A binder for this site on the helix-hairpin-helix domain-containing protein from Amycolatopsis faces a mixed chemical problem. A histidine-rich stretch, interrupted by a short loop, lies beside a helix that presents both basic and acidic side chains around a methionine.

Target sequence: MTELKALHAHGLTHHQTGPLRDAGHDTVERVAYLVDAHRAAPAVQSALSRVTGLGPRRVEMVCDAVDSWRAGAGS

The starting minibinder has 73 residues: SGFVSPRLVKNFIDLLKDPDAPEEERIDFVAHFSDGQIASLKEKLVKLLSKKDKKLAFKIIKLAEEKAAAKNN

Folding the sequences together gives this model.
Amino acid sequence: MTELKALHAHGLTHHQTGPLRDAGHDTVERVAYLVDAHRAAPAVQSALSRVTGLGPRRVEMVCDAVDSWRAGAGS
Amino acid sequence: SGFVSPRLVKNFIDLLKDPDAPEEERIDFVAHFSDGQIASLKEKLVKLLSKKDKKLAFKIIKLAEEKAAAKNN
């Protein structure tokens, strides 16, 4: 279980992690699940895209941060 | 490390080009980068941006470095 602020090393700030935490998604593993679900469904229907304060640009940033985090975790 | 990925560079450029993005978000994006990451980012931005857009990007980077220096605790 990884604190959400670990994603700050991967291009996020409180402008993304704040809204995620406010929506109840407070671990990187939880957010990674949301990213996977977002990619499996039309973008506007996913739980990630419906987080208040996350427009399309911020959603893309979250997805990219999770990808970056996963790539670093494999080393 | 002293590297920024192409995806991270793209996200910064998109942030700079979003007229609704608050300046603080642009600054905070870069404020946690290491000196090596800043150097890598600058090198890539020189190749990718117009002269006008480079001025904006480098202004934001300067402000981010100032913010990081003030927050050294």
């Amino acid at each position: 279980m990884t604190e959400l602020k670990a994603l700050h090393a991967h291009g996020l700030t409180h402008h993304q992690t704040g809204p995620l935490r406010d929506a109840g998604h407070d671990t990187v593993e939880r957010v990674a699940y949301l990213v996977d679900a977002h990619r499996a469904a039309p973008a506007v229907q996913s739980a990630l895209s419906r987080v208040t304060g996350l427009g399309p640009r911020r959603v893309e940033m979250v997805c990219d941060a999770v990808d970056s985090w996963r790539a670093g975790a494999g080393s | 490390s002293g590297f920024v990925s192409p995806r991270l560079v793209k996200n910064f450029i998109d942030l700079l080009k979003d007229p609704d993005a608050p300046e603080e978000e642009r600054i905070d994006f870069v404020a946690h980068f290491s000196d090596g990451q800043i150097a890598s980012l600058k090198e890539k931005l020189v190749k990718l941006l117009s002269k006008k857009d480079k001025k904006l990007a480098f202004k934001i980077i300067k402000l981010a470095e100032e913010k990081a220096a003030a927050k050294n605790n």

All structures and shifts in binding described here are computed, and none has been checked by experiment. Each round swaps residues in the incumbent, the best binder so far.

## Round 1: R7->K

R7, in the binder's first helix, rests against target D64 and forms salt bridges with D64 and D67. With R7->K, the design is predicted to bind better and becomes the incumbent. Lysine keeps only the bridge to D64, so the contacts do not explain the gain.

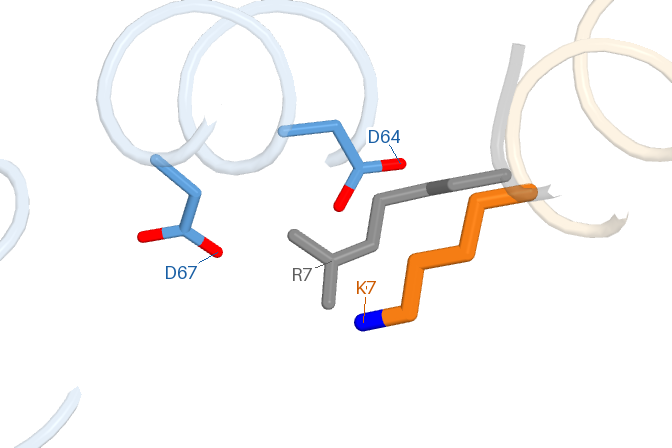
R7->K beside target D64 and D67, with the old side chain gray, the new one orange and target residues blue. Only one of the repeated predictions is pictured each time, with dashes for its possible hydrogen bonds; the description keeps to bonds found in a majority of the models.

## Round 2: E25->L

E25, in the binder's second helix, lies against target H15, hydrogen-bonds to Q16 and pairs with R57 and R58. E25->L is predicted to be severely damaging. No reliable binding arrangement emerges, probably because leucine can neither accept hydrogen bonds nor balance the arginines' charge.

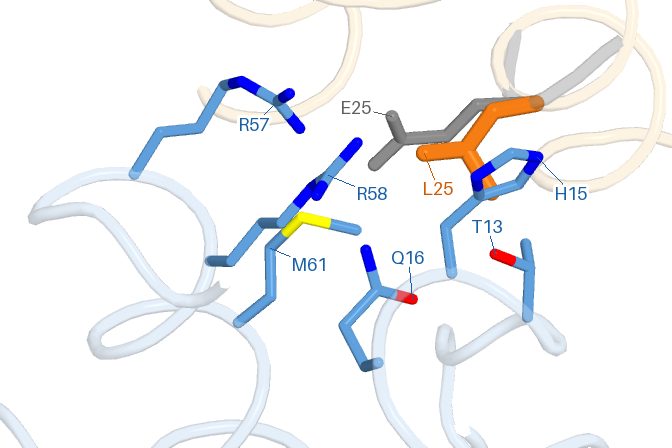
E25->L overlaid on the incumbent's pose, near target H15, Q16, R57 and R58.

## Round 3: L15->G

L15->G removes a first-helix side chain that only grazes target R57. The swap is predicted to diminish binding sharply, and the binder cannot be placed with confidence. So slight a contact hardly explains this, but glycine may destabilize the helix.

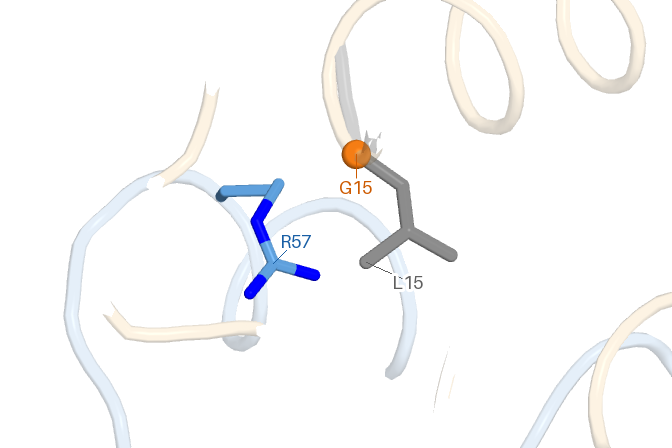
L15->G overlaid on the incumbent's pose, near target R57.

## Round 4: E25->S

E25->S puts a small hydroxyl side chain where glutamate meets target H15, Q16, R57 and R58. This variant is predicted to bind far worse, with no dependable placement. Polarity alone seems insufficient, since serine lacks glutamate's reach and charge.

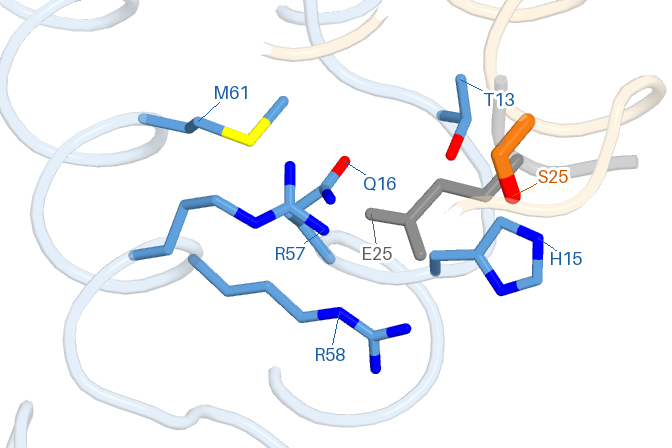
E25->S with target H15, Q16, R57 and R58.

## Round 5: E25->F

E25->F offers an aromatic ring to glutamate's target partners, H15, Q16, R57 and R58. Predicted binding is much worse, and the complex is uncertain. Rings can stack with histidine or arginine, but that apparently cannot replace the salt bridges.

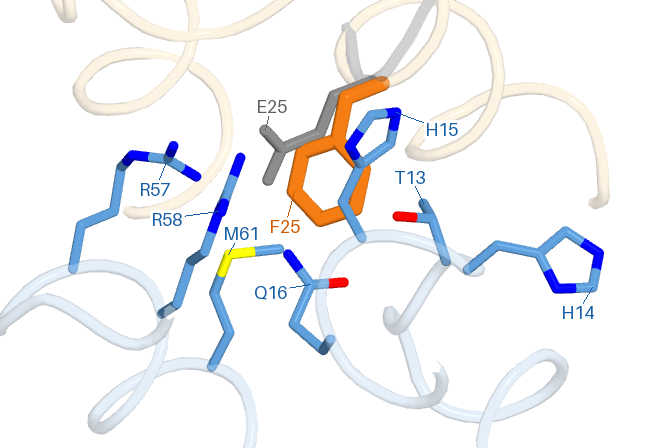
E25->F overlaid on the incumbent's pose, near target H15, Q16, R57 and R58.

## Round 6: E25->R/H32->M

E25->R/H32->M reverses the charge facing target R57 and R58 and replaces a second-helix histidine that brushes target H8. Together the swaps are predicted to be highly damaging, leaving no trustworthy pose. Repulsion between arginines is plausible, although the effects of the two swaps cannot be separated.

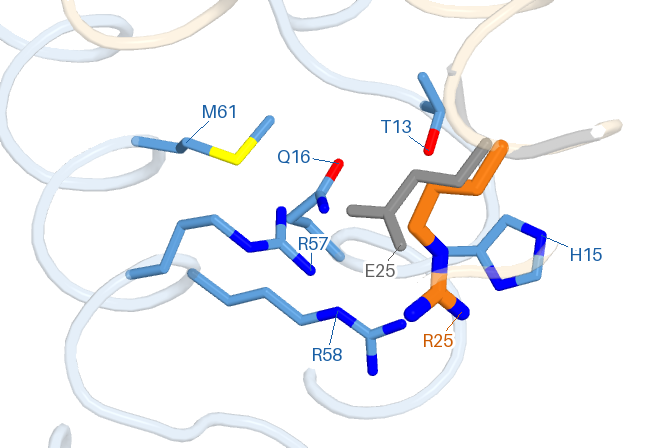
E25->R overlaid on the incumbent's pose, near target H15, Q16, R57 and R58.

## Round 7: F33->Y

F33->Y adds a hydroxyl to a binder loop residue with no lasting target contact. It is predicted to boost binding and is carried forward. Tyrosine lightly contacts target G11, while binder D28 gains packing and a hydrogen bond with target H15. The benefit may therefore come indirectly, from a small shift in how the second helix sits.

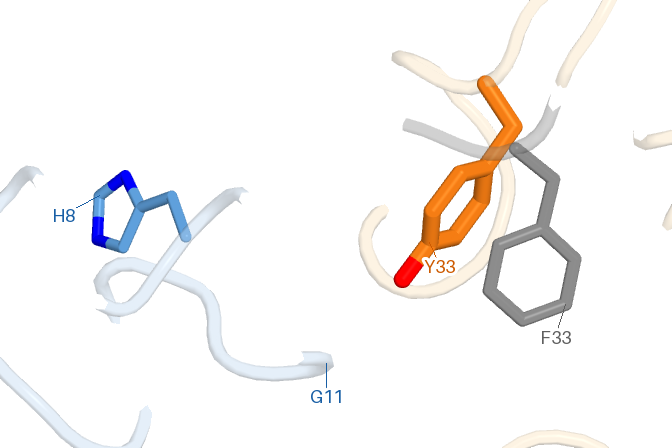
F33->Y with target H8 and G11.

## Round 8: K10->R/E24->S

In the binder, first-helix K10 forms a salt bridge with target E60, and second-helix E24 skims target H15. K10->R/E24->S is predicted to diminish binding greatly. The model gives no reliable contacts to inspect, and the cause could be arginine's bulkier tip, the lost acid, or both.

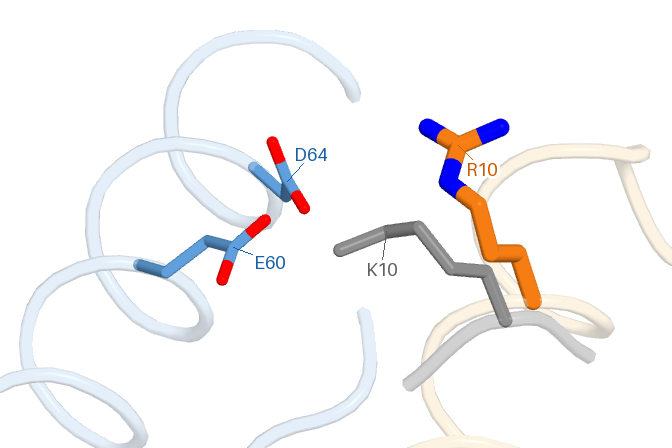
K10->R with target E60 and D64.

## Round 9: E24->D/D28->E

E24->D/D28->E shortens one second-helix acid and lengthens another. Beforehand, E24 scarcely reaches target H15, whereas D28 hydrogen-bonds to H15 and lies against both it and T13. The pair is predicted to be advantageous and joins the incumbent.

D24 now supplies packing and a hydrogen bond to target H15. E28 rests against target T13 and H14 and hydrogen-bonds to both the backbone and side chain of H14. Elsewhere, binder K7 regains its packing against target D64 and the bridge to D67, while binder L15 loses contact with target R57. The new lengths seem to give each acid its own histidine, though neither swap can be credited alone.

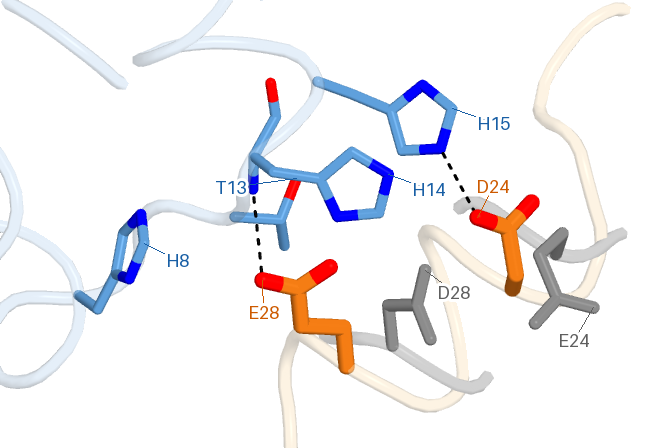
E24->D/D28->E with target T13, H14 and H15.

## Round 10: K7->H

K7->H replaces the lysine that now lies along target D64 and pairs with D64 and D67. The design is predicted to bind far worse. Histidine still touches D64 but makes neither salt bridge, probably because it is shorter than lysine or arginine and mostly uncharged.

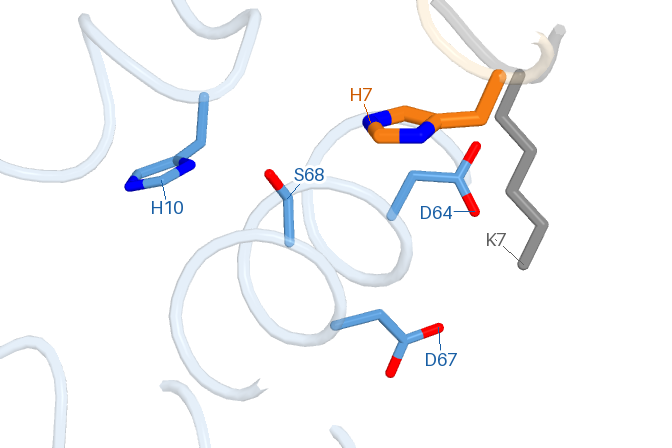
K7->H with target H10, D64, D67 and S68.

## Round 11: E25->V/H32->F

E25->V/H32->F puts nonpolar residues where glutamate engages target H15, Q16, R57 and R58 and histidine leans on target H8. The combination is predicted to be very damaging, and its position on the target is unresolved. Losing E25 could suffice, as in earlier rounds, so the effect of phenylalanine remains unknown.

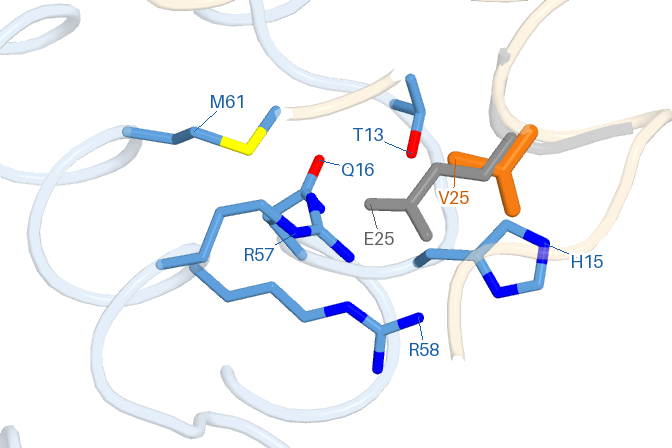
E25->V overlaid on the incumbent's pose, near target H15, Q16, R57 and R58.

## Round 12: K10->I

K10->I trades the lysine paired with target E60 for a branched hydrocarbon. This is predicted to diminish binding. Isoleucine makes no persistent target contact, binder K7 loses its bridge to target D67, and binder N11 no longer rests on target M61. The E60 salt bridge may help hold the first helix in place.

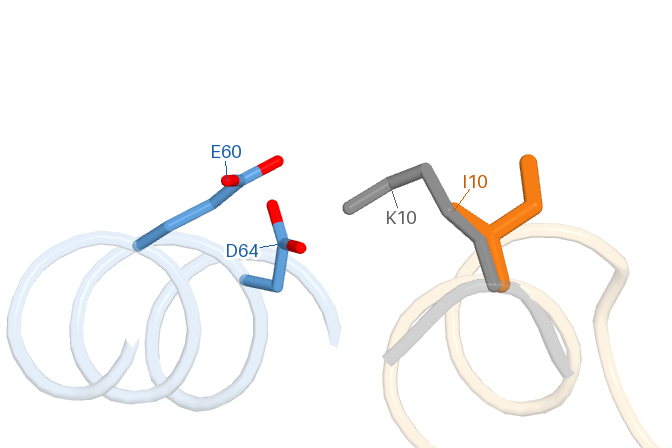
K10->I with target E60 and D64.

## Round 13: H32->S

H32->S removes the ring that sits against target H8. The resulting design is predicted to bind much worse and finds no convincing pose. Serine is probably too small to preserve that packing.

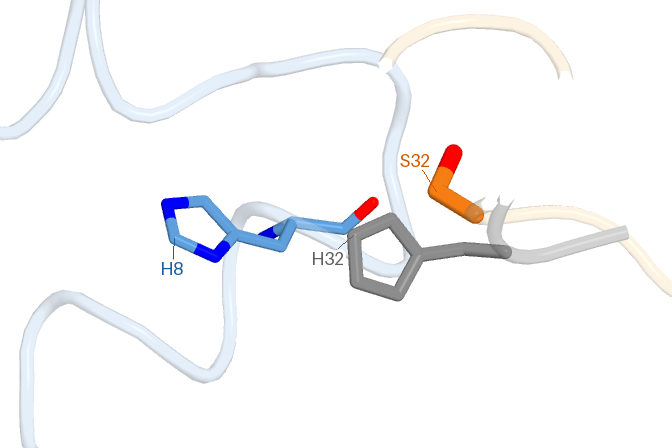
H32->S overlaid on the incumbent's pose, near target H8.

## Round 14: H32->D

H32->D presents an acid to target H8 in place of the histidine touching it. A large loss of binding is predicted. Aspartate makes only glancing contact with target H8 and A9. Taken with serine, this suggests that a short polar group cannot stand in for the ring.

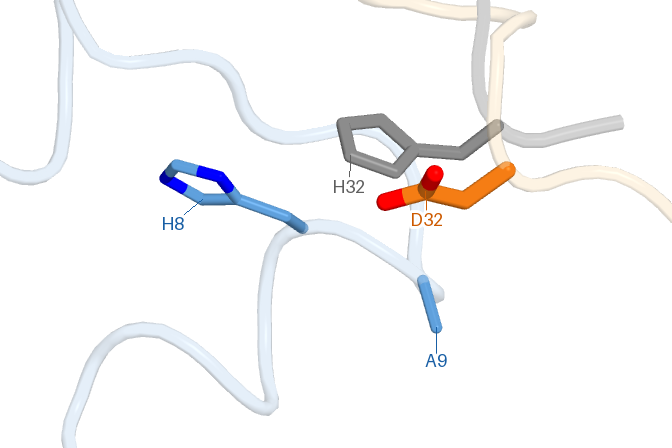
H32->D with target H8 and A9.

## Round 15: N11->Y

N11, in the binder's first helix, contacts target M61 and hydrogen-bonds to D64. N11->Y is predicted to be strongly damaging. No well-defined complex results, perhaps because tyrosine is too bulky for the space where the small amide fits.

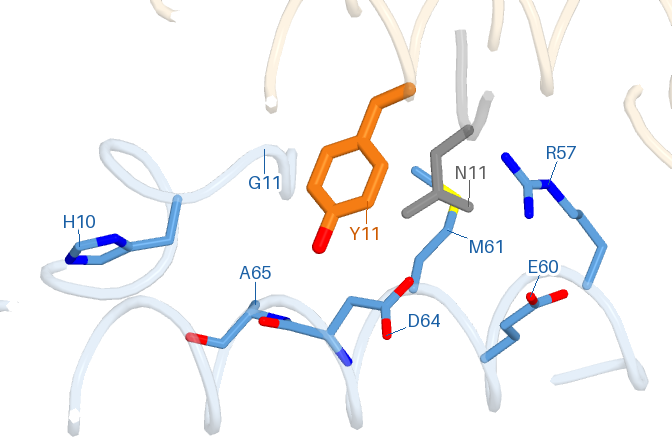
N11->Y with target H10, G11, M61 and D64.

## Round 16: F29->R

F29, in the binder's second helix, covers target G11 and M61. F29->R is predicted to diminish binding steeply, and the binder's placement becomes doubtful. Burying a charge against this nonpolar patch is likely to be costly.

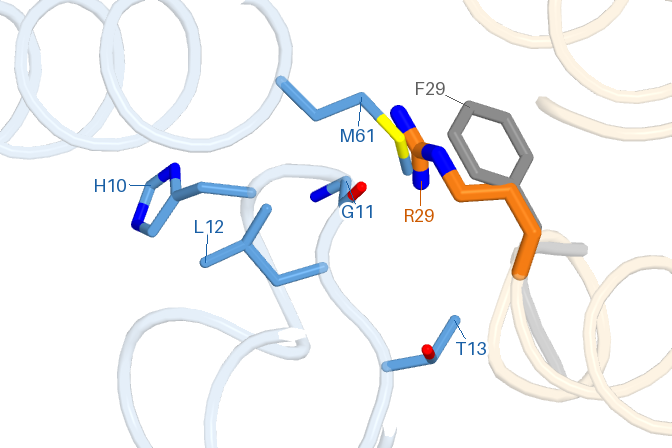
F29->R overlaid on the incumbent's pose, near target G11, L12 and M61.

## Round 17: Y33->R

Y33->R replaces the loop tyrosine, which now just reaches target A9 and G11. The design is predicted to bind far better and becomes the incumbent. Arginine hydrogen-bonds to the backbone of target H8 and A9, although binder K7 loses its bridge to target D67. Carbonyls at the end of a helix often lack partners, which probably suits a long, positively charged donor better than either aromatic residue.

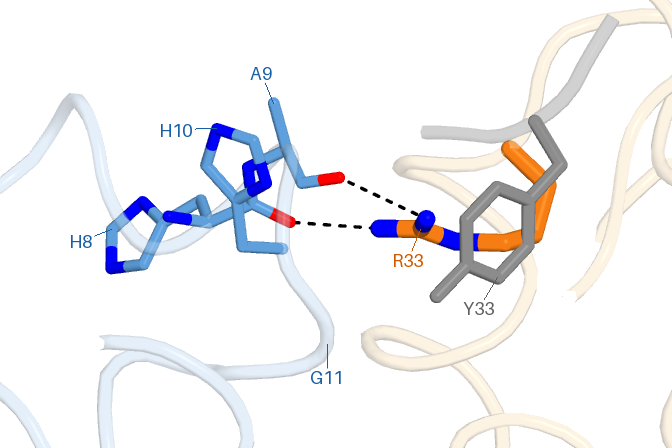
Y33->R with target H8, A9, H10 and G11.

## What the predictions favor

The best design overall carries R7->K/E24->D/D28->E/F33->R. It is predicted to bind far better than the start, through a confidently modelled interface.

Final sequence: SGFVSPKLVKNFIDLLKDPDAPEDERIEFVAHRSDGQIASLKEKLVKLLSKKDKKLAFKIIKLAEEKAAAKNN

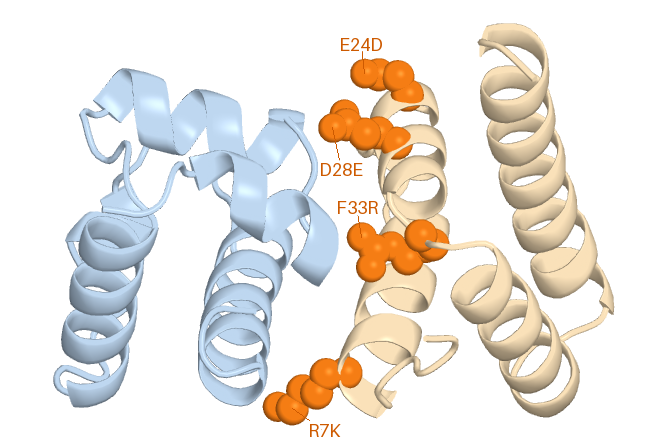
The final complex, with the target pale blue, the binder pale orange and side chains that differ from the start as orange spheres.

The predictions favor a binder that answers each part of the site with different chemistry. On the first helix, they favor lysines at 7 and 10 opposite target D64 and E60, and a compact amide at 11 beside target M61 and D64. On the second, they favor glutamate at 25 for target Q16, R57 and R58, with aspartate at 24 and glutamate at 28, tested only together, for target H15 and H14. Binder F29 supplies a nonpolar ring over target G11 and M61, binder H32 a ring against target H8, and arginine at 33 hydrogen bonds to the target backbone.

They disfavor removing the charge at binder positions 7, 10 or 25, and placing a bulky ring at 11, glycine at 15, arginine at 29 or a short polar side chain at 32.